The target is an ESAT-6-like protein from Mycolicibacterium, and the sequence used here may be just one domain of it. The site runs along two helical stretches and includes the short loop between them.

The target sequence is: MVDNSLRVNPDALVDGAQQLKNTHEELTALLTKVAAGQDSLRAVWTGSAASRANSNWSTLHDAFTAHIDQLADHAQDLHTAATAYRDRDQQSQAALDQQM

The starting binder, a 66-residue miniprotein with two helices, is: SLKSNIRILKRRRKIKKVLKRGLKEMLKILKEMKKDADDPDFAKDAPAYEEVKDAIEELLDKLSKQ

Predicted structure:
């Protein structure tokens, strides 16, 4: 008999949260580097195509910043869920132990 | 809850897909800027272009490995 369909592993949720936090930090650092590079390119490279590209970059940068910040929120949500599952698992084990 | 955790995983996958698409579009824009440059000395300005291009490529690589 295999019972894998409903199992939740709180440690896996914490690992997922840590991965999202690590990804958020890496992407934030790289996005900051891209933004600084775009500013440097704008300072030395002009023309109508460069102006359109810089405007498109500004819109994309805002969208990426918002999405990267959502990774931090999702990491916190996973951490909260792991805590809740650990608490419920302890309550279920204690109730089971007391039935004898 | 399990439904809440499944929703989080689906949202993360959707966010990753959107980020990859946006980064690829940024690479396309950078290539268009390079093609449109009228400056015959663009190679002297290339360090800033290459730095941005390399950082975008690193972002794409890290997203693909997750």
């Amino acid at each position: 008999m295999v019972d894998n369909s409903l199992r939740v592993n709180p440690d896996a949720l914490v690992d997922g949260a840590q991965q999202l936090k690590n990804t958020h930090e890496e992407l934030t650092a790289l996005l900051t580097k891209v933004a600084a590079g775009q500013d440097s390119l704008r300072a030395v490279w002009t023309g109508s195509a460069a102006s359109r590209a810089n405007s498109n970059w500004s819109t994309l940068h805002d969208a990426f910043t918002a999405h990267i910040d959502q990774l931090a929120d999702h990491a916190q949500d996973l951490h909260t869920a792991a805590t809740a599952y650990r608490d419920r698992d302890q309550q279920s084990q204690a109730a089971l132990d007391q039935q004898m | 809850s399990l439904k809440s955790n499944i929703r989080i995983l689906k949202r993360r996958r959707k966010i990753k897909k959107v980020l990859k698409r946006g980064l690829k579009e940024m690479l396309k824009i950078l290539k268009e800027m390079k093609k449109d440059a009228d400056d015959p000395d663009f190679a002297k300005d290339a360090p800033a272009y290459e730095e941005v291009k390399d950082a975008i490529e690193e972002l794409l690589d890290k997203l693909s490995k997750q």

Nothing here has been measured, and every structure and every change in binding comes from computation. Each trial mutates the incumbent, the best binder so far. Mutated residues always belong to the binder, and the residues they touch belong to the target.

Trial 1 makes L2Q, L19F and D36F in the first helix. The starting design has no reliable pose, so the old residues have no known partners. Computed binding goes down, and without a credible complex the cause stays open.

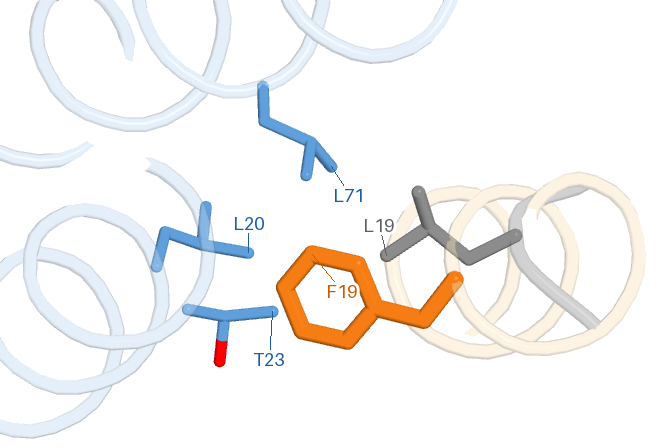
L19F near target Leu20, Thr23 and Leu71, with the old binder laid onto the new pose, the old side chain gray, the new one orange and target residues blue. Throughout, dashed lines are the polar contacts of just the one model drawn; the text goes by what most predictions agree on, which may be fewer bonds.

Trial 2 combines N5G and I15Q in the first helix with Y49F in the second. Computed binding holds about level, and the binder's placement remains uncertain.

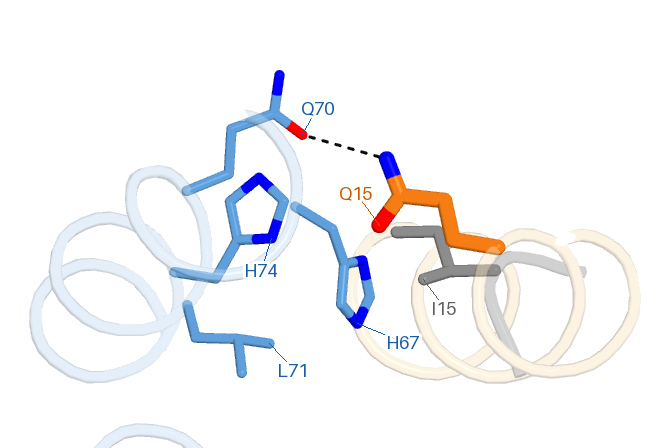
I15Q with target His67, Gln70, Leu71 and His74.

In trial 3, L30M and E58D alter one helix each, while F42W enlarges an aromatic in the connecting loop. There is little change in computed binding, and no dependable pose emerges.

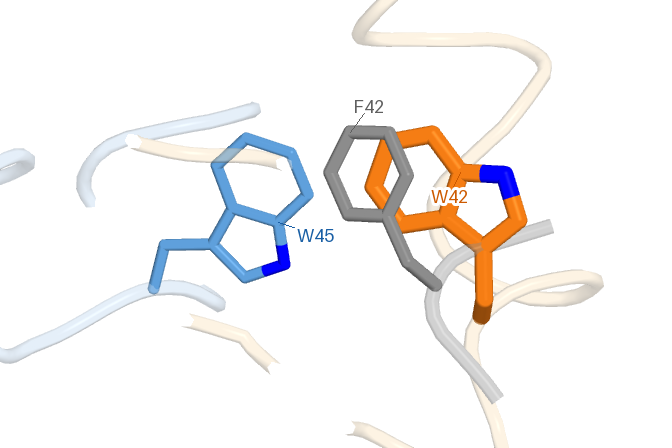
F42W with target Trp45.

Trial 4 puts L23F in the first helix and I56P and L59G in the second. Computed binding goes down. Proline and glycine both tend to destabilize helices, a plausible cause, though no contacts can be assigned.

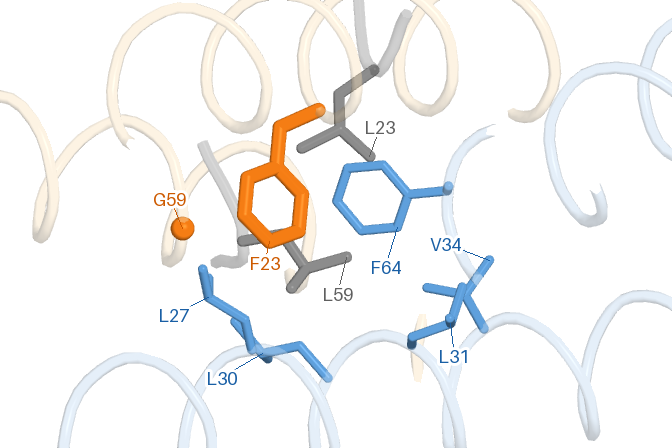
L59G and L23F with target Leu27, Leu30, Leu31, Val34 and Phe64.

Trial 5 replaces two first-helix arginines through R11H and R12D, and adds E58M. Despite the altered charges, computed binding barely moves, and the pose is still unresolved.

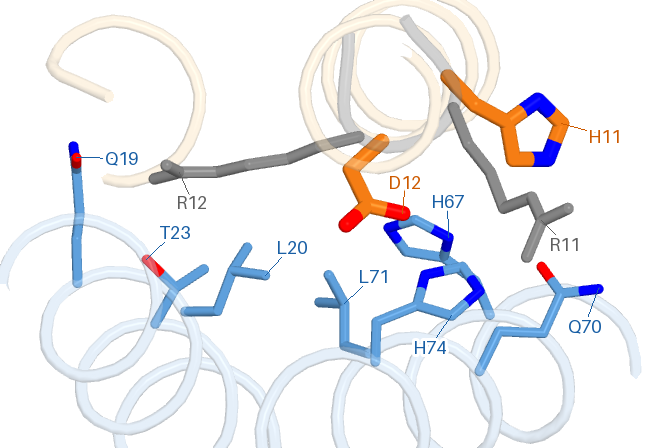
R12D and R11H with target Gln19, Leu20, Thr23, His67, Gln70, Leu71 and His74.

Trial 6 exchanges hydrophobic residues along the first helix with I8L, L30I and M33L. These conservative swaps leave computed binding about where it was and the docking unsettled.

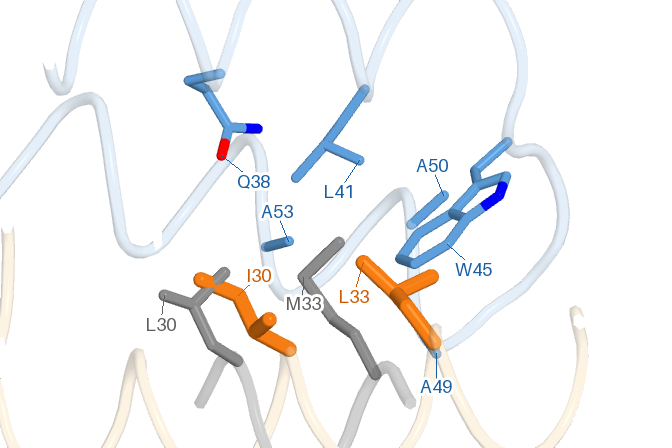
M33L and L30I with target Gln38, Leu41, Trp45, Ala49, Ala50 and Ala53.

Trial 7 pairs E25D, which shortens an acid, with L59E, which puts a charge in place of a leucine. Down goes computed binding. Losing a hydrophobic side chain may matter, but there is no trustworthy pose to check.

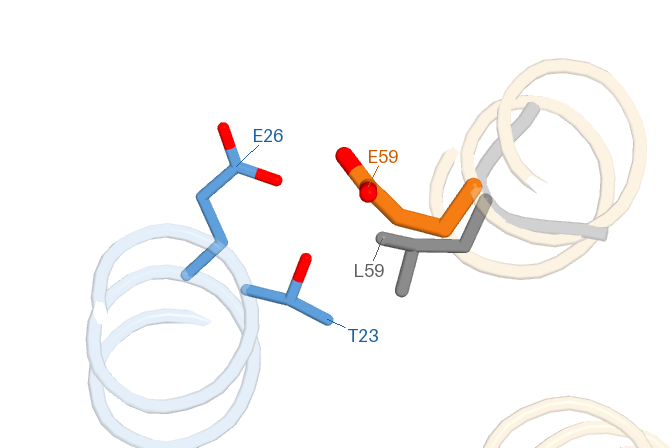
L59E near target Thr23 and Glu26, with the old binder laid onto the new pose.

Trial 8 turns a charged residue in each helix hydrophobic, through R12I and E58W. Computed binding goes down, for reasons the uncertain complex cannot reveal. The starting design is still the incumbent.

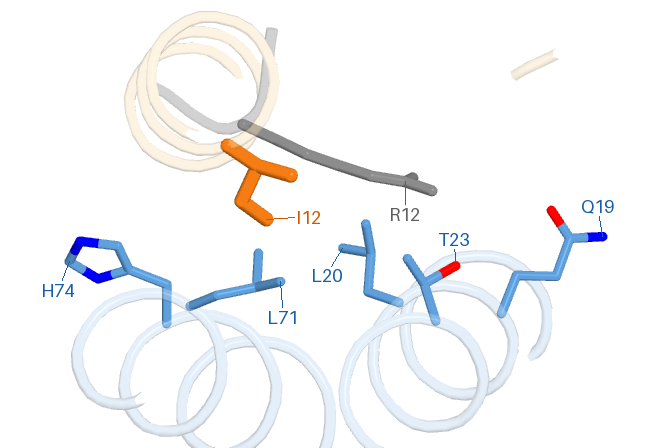
R12I with target Gln19, Leu20, Thr23, Leu71 and His74.

Trial 9 brings I15T in the first helix and D61K in the second, again with no established contacts beforehand. Computed binding goes up, and both mutations are carried forward. A credible pose now appears, with binder Thr15 against target His67 and binder Lys61 making no persistent contact. A small hydroxyl-bearing side chain may suit this partly polar patch, although the charge reversal could also help indirectly.

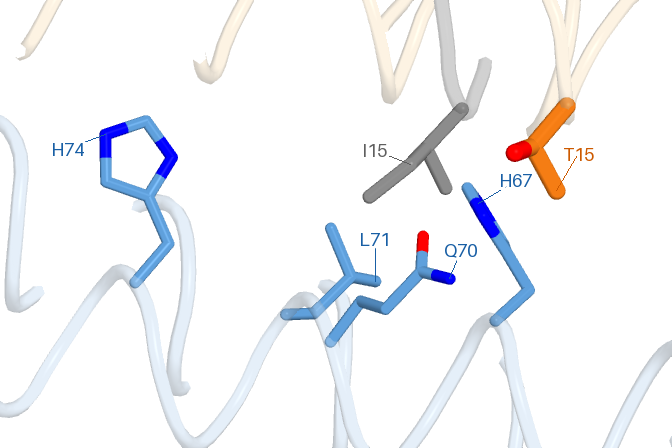
I15T with target His67, Gln70, Leu71 and His74.

Trial 10 tries L19A and E32D in the first helix, where Leu19 touches target Ala63, Phe64 and His67, and Glu32 forms a salt bridge with target Arg52. Computed binding is essentially unchanged, so the incumbent stays. Ala19 keeps only Phe64, and Asp32 preserves the bridge. New contacts elsewhere, including binder Met26 on target Leu60, may offset the lost packing.

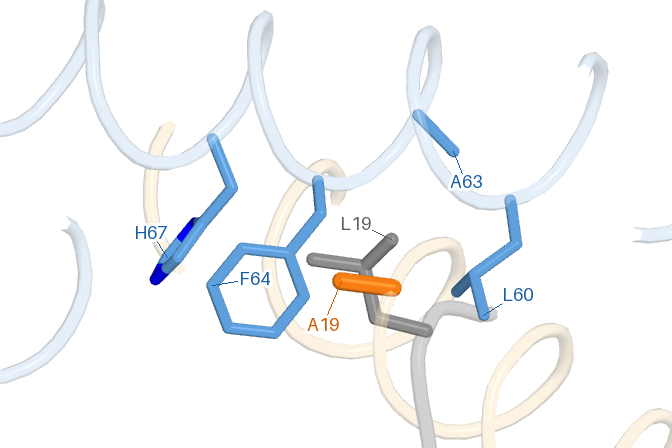
L19A with target Leu60, Ala63, Phe64 and His67.

Trial 11 makes F42L, L59E and L63R. The binder's loop residue Phe42 rests on target Trp45, Leu59 lies against Leu30 and Phe64, and Leu63 grazes Phe64 and His67. Computed binding goes down, and the pose becomes unreliable. Placing charges against a hydrophobic surface is the likely problem, though the smaller loop residue may contribute.

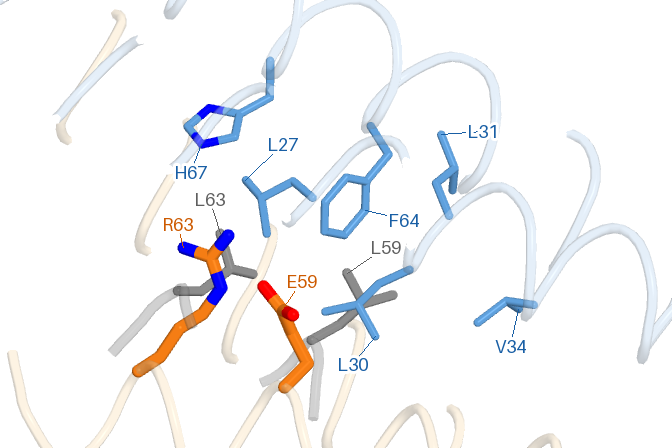
L59E and L63R near target Leu27, Leu30, Leu31, Val34, Phe64 and His67, with the variant laid onto the earlier design's pose.

Trial 12 combines I8L, R12H and V52I. Binder Ile8 touches target His74, Arg12 lies on Leu71 and hydrogen-bonds to His74, and Val52 meets Gly37 and Leu41. With these swaps computed binding goes down, and again the pose loses definition. Histidine may lack arginine's reach, but the three effects cannot be separated.

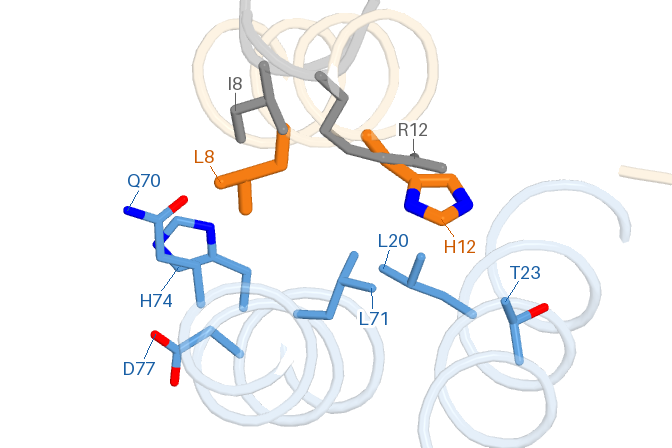
R12H and I8L with target Leu20, Thr23, Gln70, Leu71, His74 and Asp77.

Trial 13 introduces three amides through I29Q, M33Q and A55N. Binder Ile29 contacts target Arg52, Ala53 and Asn56, Met33 covers Trp45, Ala49 and Ala50, and Ala55 only brushes Leu30, Lys33 and Val34. Computed binding goes up, making this the incumbent. Gln29 keeps Ala53 and hydrogen-bonds to Asn56, Gln33 stays on Trp45, and Asn55 settles against Lys33. Amides probably suit these margins because they can pack while also bonding to polar neighbors or water.

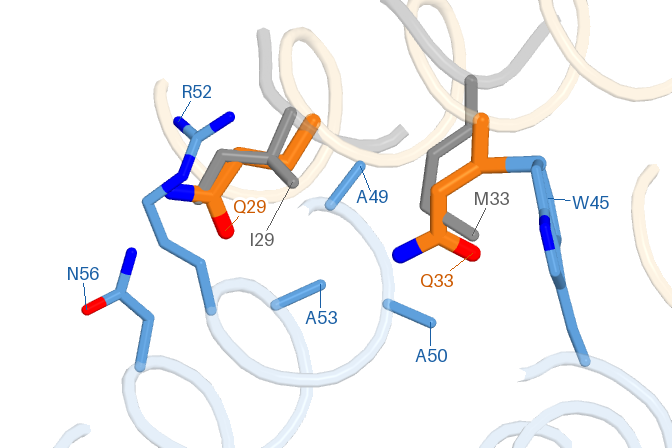
M33Q and I29Q with target Trp45, Ala49, Ala50, Arg52, Ala53 and Asn56.

Trial 14 makes L19V, Q29W and Q33Y. Binder Leu19 sits on target Ala63, Phe64 and His67, Gln29 touches Ala53 and bonds to Asn56, and Gln33 touches Trp45. Computed binding goes down sharply. Val19 retains only Phe64, Trp29 lies on Arg52 and Asn56 without the hydrogen bond, and Tyr33 remains on Trp45. Binder Arg12 also loses its bond to target His74, and Leu63 leaves Phe64. Since alanine was tolerated at position 19, the bulky aromatics may be unseating the binder, though valine's poor helix propensity could add to the cost.

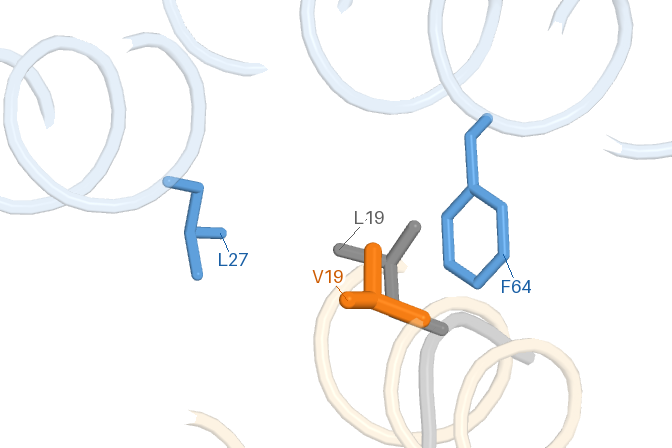
L19V near target Leu27 and Phe64, with the old binder laid onto the new pose.

Trial 15 tests V18N, A37Q and L59M. Binder Val18 and Ala37 have no lasting contacts, while Leu59 touches target Leu30 and Phe64. Computed binding goes up by a wide margin, and all three are kept. Asn18 meets His67, Gln37 lies on Trp45 and hydrogen-bonds to the Thr46 backbone, and Met59 reaches Leu27 and Leu31 as well as its former partners. The pose shifts, moving binder Ile8 from target His74 to Asp77 and Leu78 and giving Arg11 a salt bridge with Asp77, while the Arg12–His74 bond and Thr15–His67 contact lapse. Flexible methionine may fill the hydrophobic patch better as glutamine secures the target loop, but neither is tested alone.

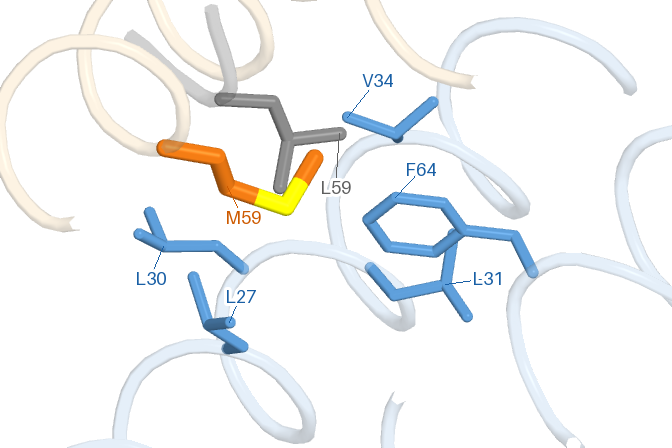
L59M with target Leu27, Leu30, Leu31, Val34 and Phe64.

Trial 16 applies L19N, F42W and K62G. Binder Leu19 now nestles among target Phe64, His67, Ile68 and Leu71, Phe42 touches Trp45, and Lys62 lies along Glu26 and Leu30, salt-bridging to the glutamate. The result is a steep drop in computed binding. Asn19 bonds to the Ala63 backbone but keeps only Phe64 of its old partners, Trp42 finds no stable contact, and Gly62 merely skims Thr23 and Leu27. One new hydrogen bond apparently cannot repay the lost packing and salt bridge.

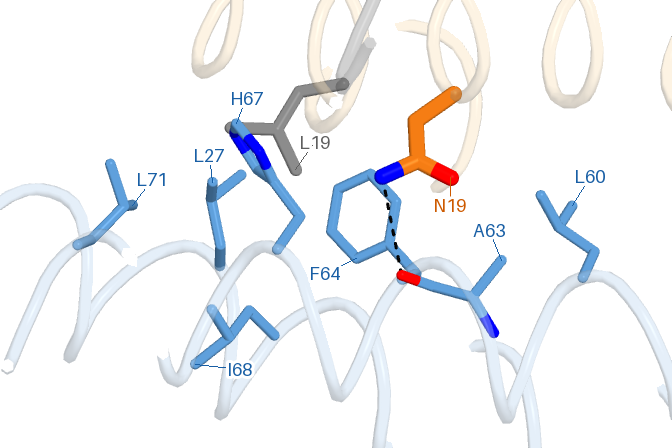
L19N with target Leu27, Leu60, Ala63, Phe64, His67, Ile68 and Leu71.

Trial 17 pairs R12I with D36E, at first-helix positions that touch target Leu20 and Ala49, respectively. Computed binding goes up, and the pair joins the incumbent. Ile12 adds His74 and Leu78 to its contacts, while Glu36 packs against Gly47 and Ala49 and hydrogen-bonds to the backbone of Ser48 and Ala49. Binder Thr15 regains His67, though Gln29 loses its bond to Asn56. Isoleucine plausibly suits the flanking leucines, and glutamate's extra length may let it cap the start of the target helix. R12I accompanied a decline in trial 8, so any benefit seems to depend on the pose or the companion mutation.

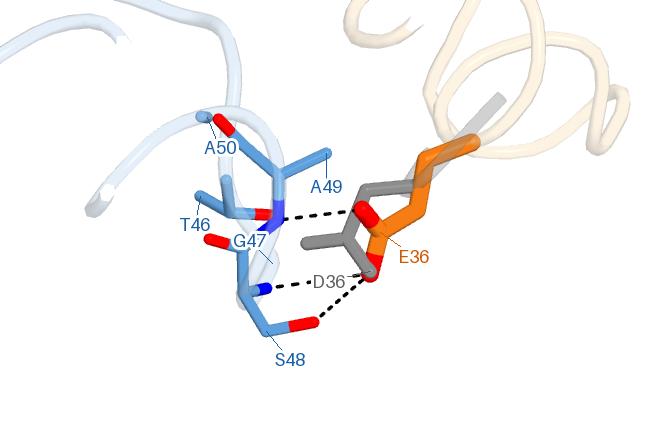
D36E with target Thr46, Gly47, Ser48, Ala49 and Ala50.

Trial 18 makes L19E, L23F and V52L. Binder Leu19 contacts target Phe64, His67, Ile68 and Leu71, Leu23 touches Phe64, and Val52 faces Gly37. Computed binding goes down heavily. Glu19 holds only Phe64, Phe23 gains no partner, and Leu52 extends to Val34 and Leu41. Binder Ile8, Arg11 and Thr15 lose interactions with target Asp77, His74 and Gln70, respectively. A charge in the hydrophobic patch probably loosens this end of the helix, although the two larger side chains might also push the proteins apart.

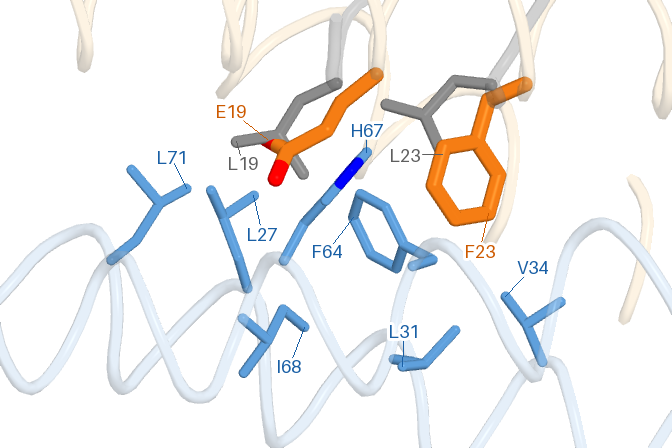
L19E and L23F with target Leu27, Leu31, Val34, Phe64, His67, Ile68 and Leu71.

The best design overall comes from trial 17, with a confidently modelled interface and computed binding far above the start. It carries R12I, I15T, V18N, I29Q, M33Q, D36E, A37Q, A55N, L59M and D61K.

Its sequence is: SLKSNIRILKRIRKTKKNLKRGLKEMLKQLKEQKKEQDDPDFAKDAPAYEEVKDNIEEMLKKLSKQ

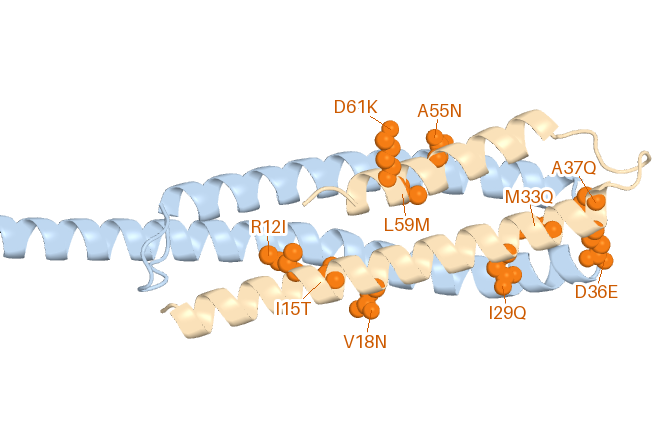
The final complex, with the target pale blue, the binder pale orange and side chains that differ from the start as orange spheres.

For this target, the predictions favor a hydrophobic center built around its Phe64. Binder Leu19, Leu23, Met26 and Met59 converge there, with Leu19 extending to Ile68 and Leu71 and Met59 to Leu27, Leu30 and Leu31. At one end, aliphatic side chains at binder positions 8 and 12 cover target Leu78, while Thr15 hydrogen-bonds to Gln70 and His74. At the other, long polar side chains at 33, 36 and 37 pack around target Trp45 and its loop, the latter two bonding to backbone. Binder Arg11 and Lys62 supply positive charges for target Asp77 and Glu26.

The predictions disfavor charged or polar residues at binder position 19, charges at 59 and 63, large aromatics at 29 and 33, and proline or glycine in the contacting stretch of the second helix. Because every trial combines mutations, these preferences are inferences about each position.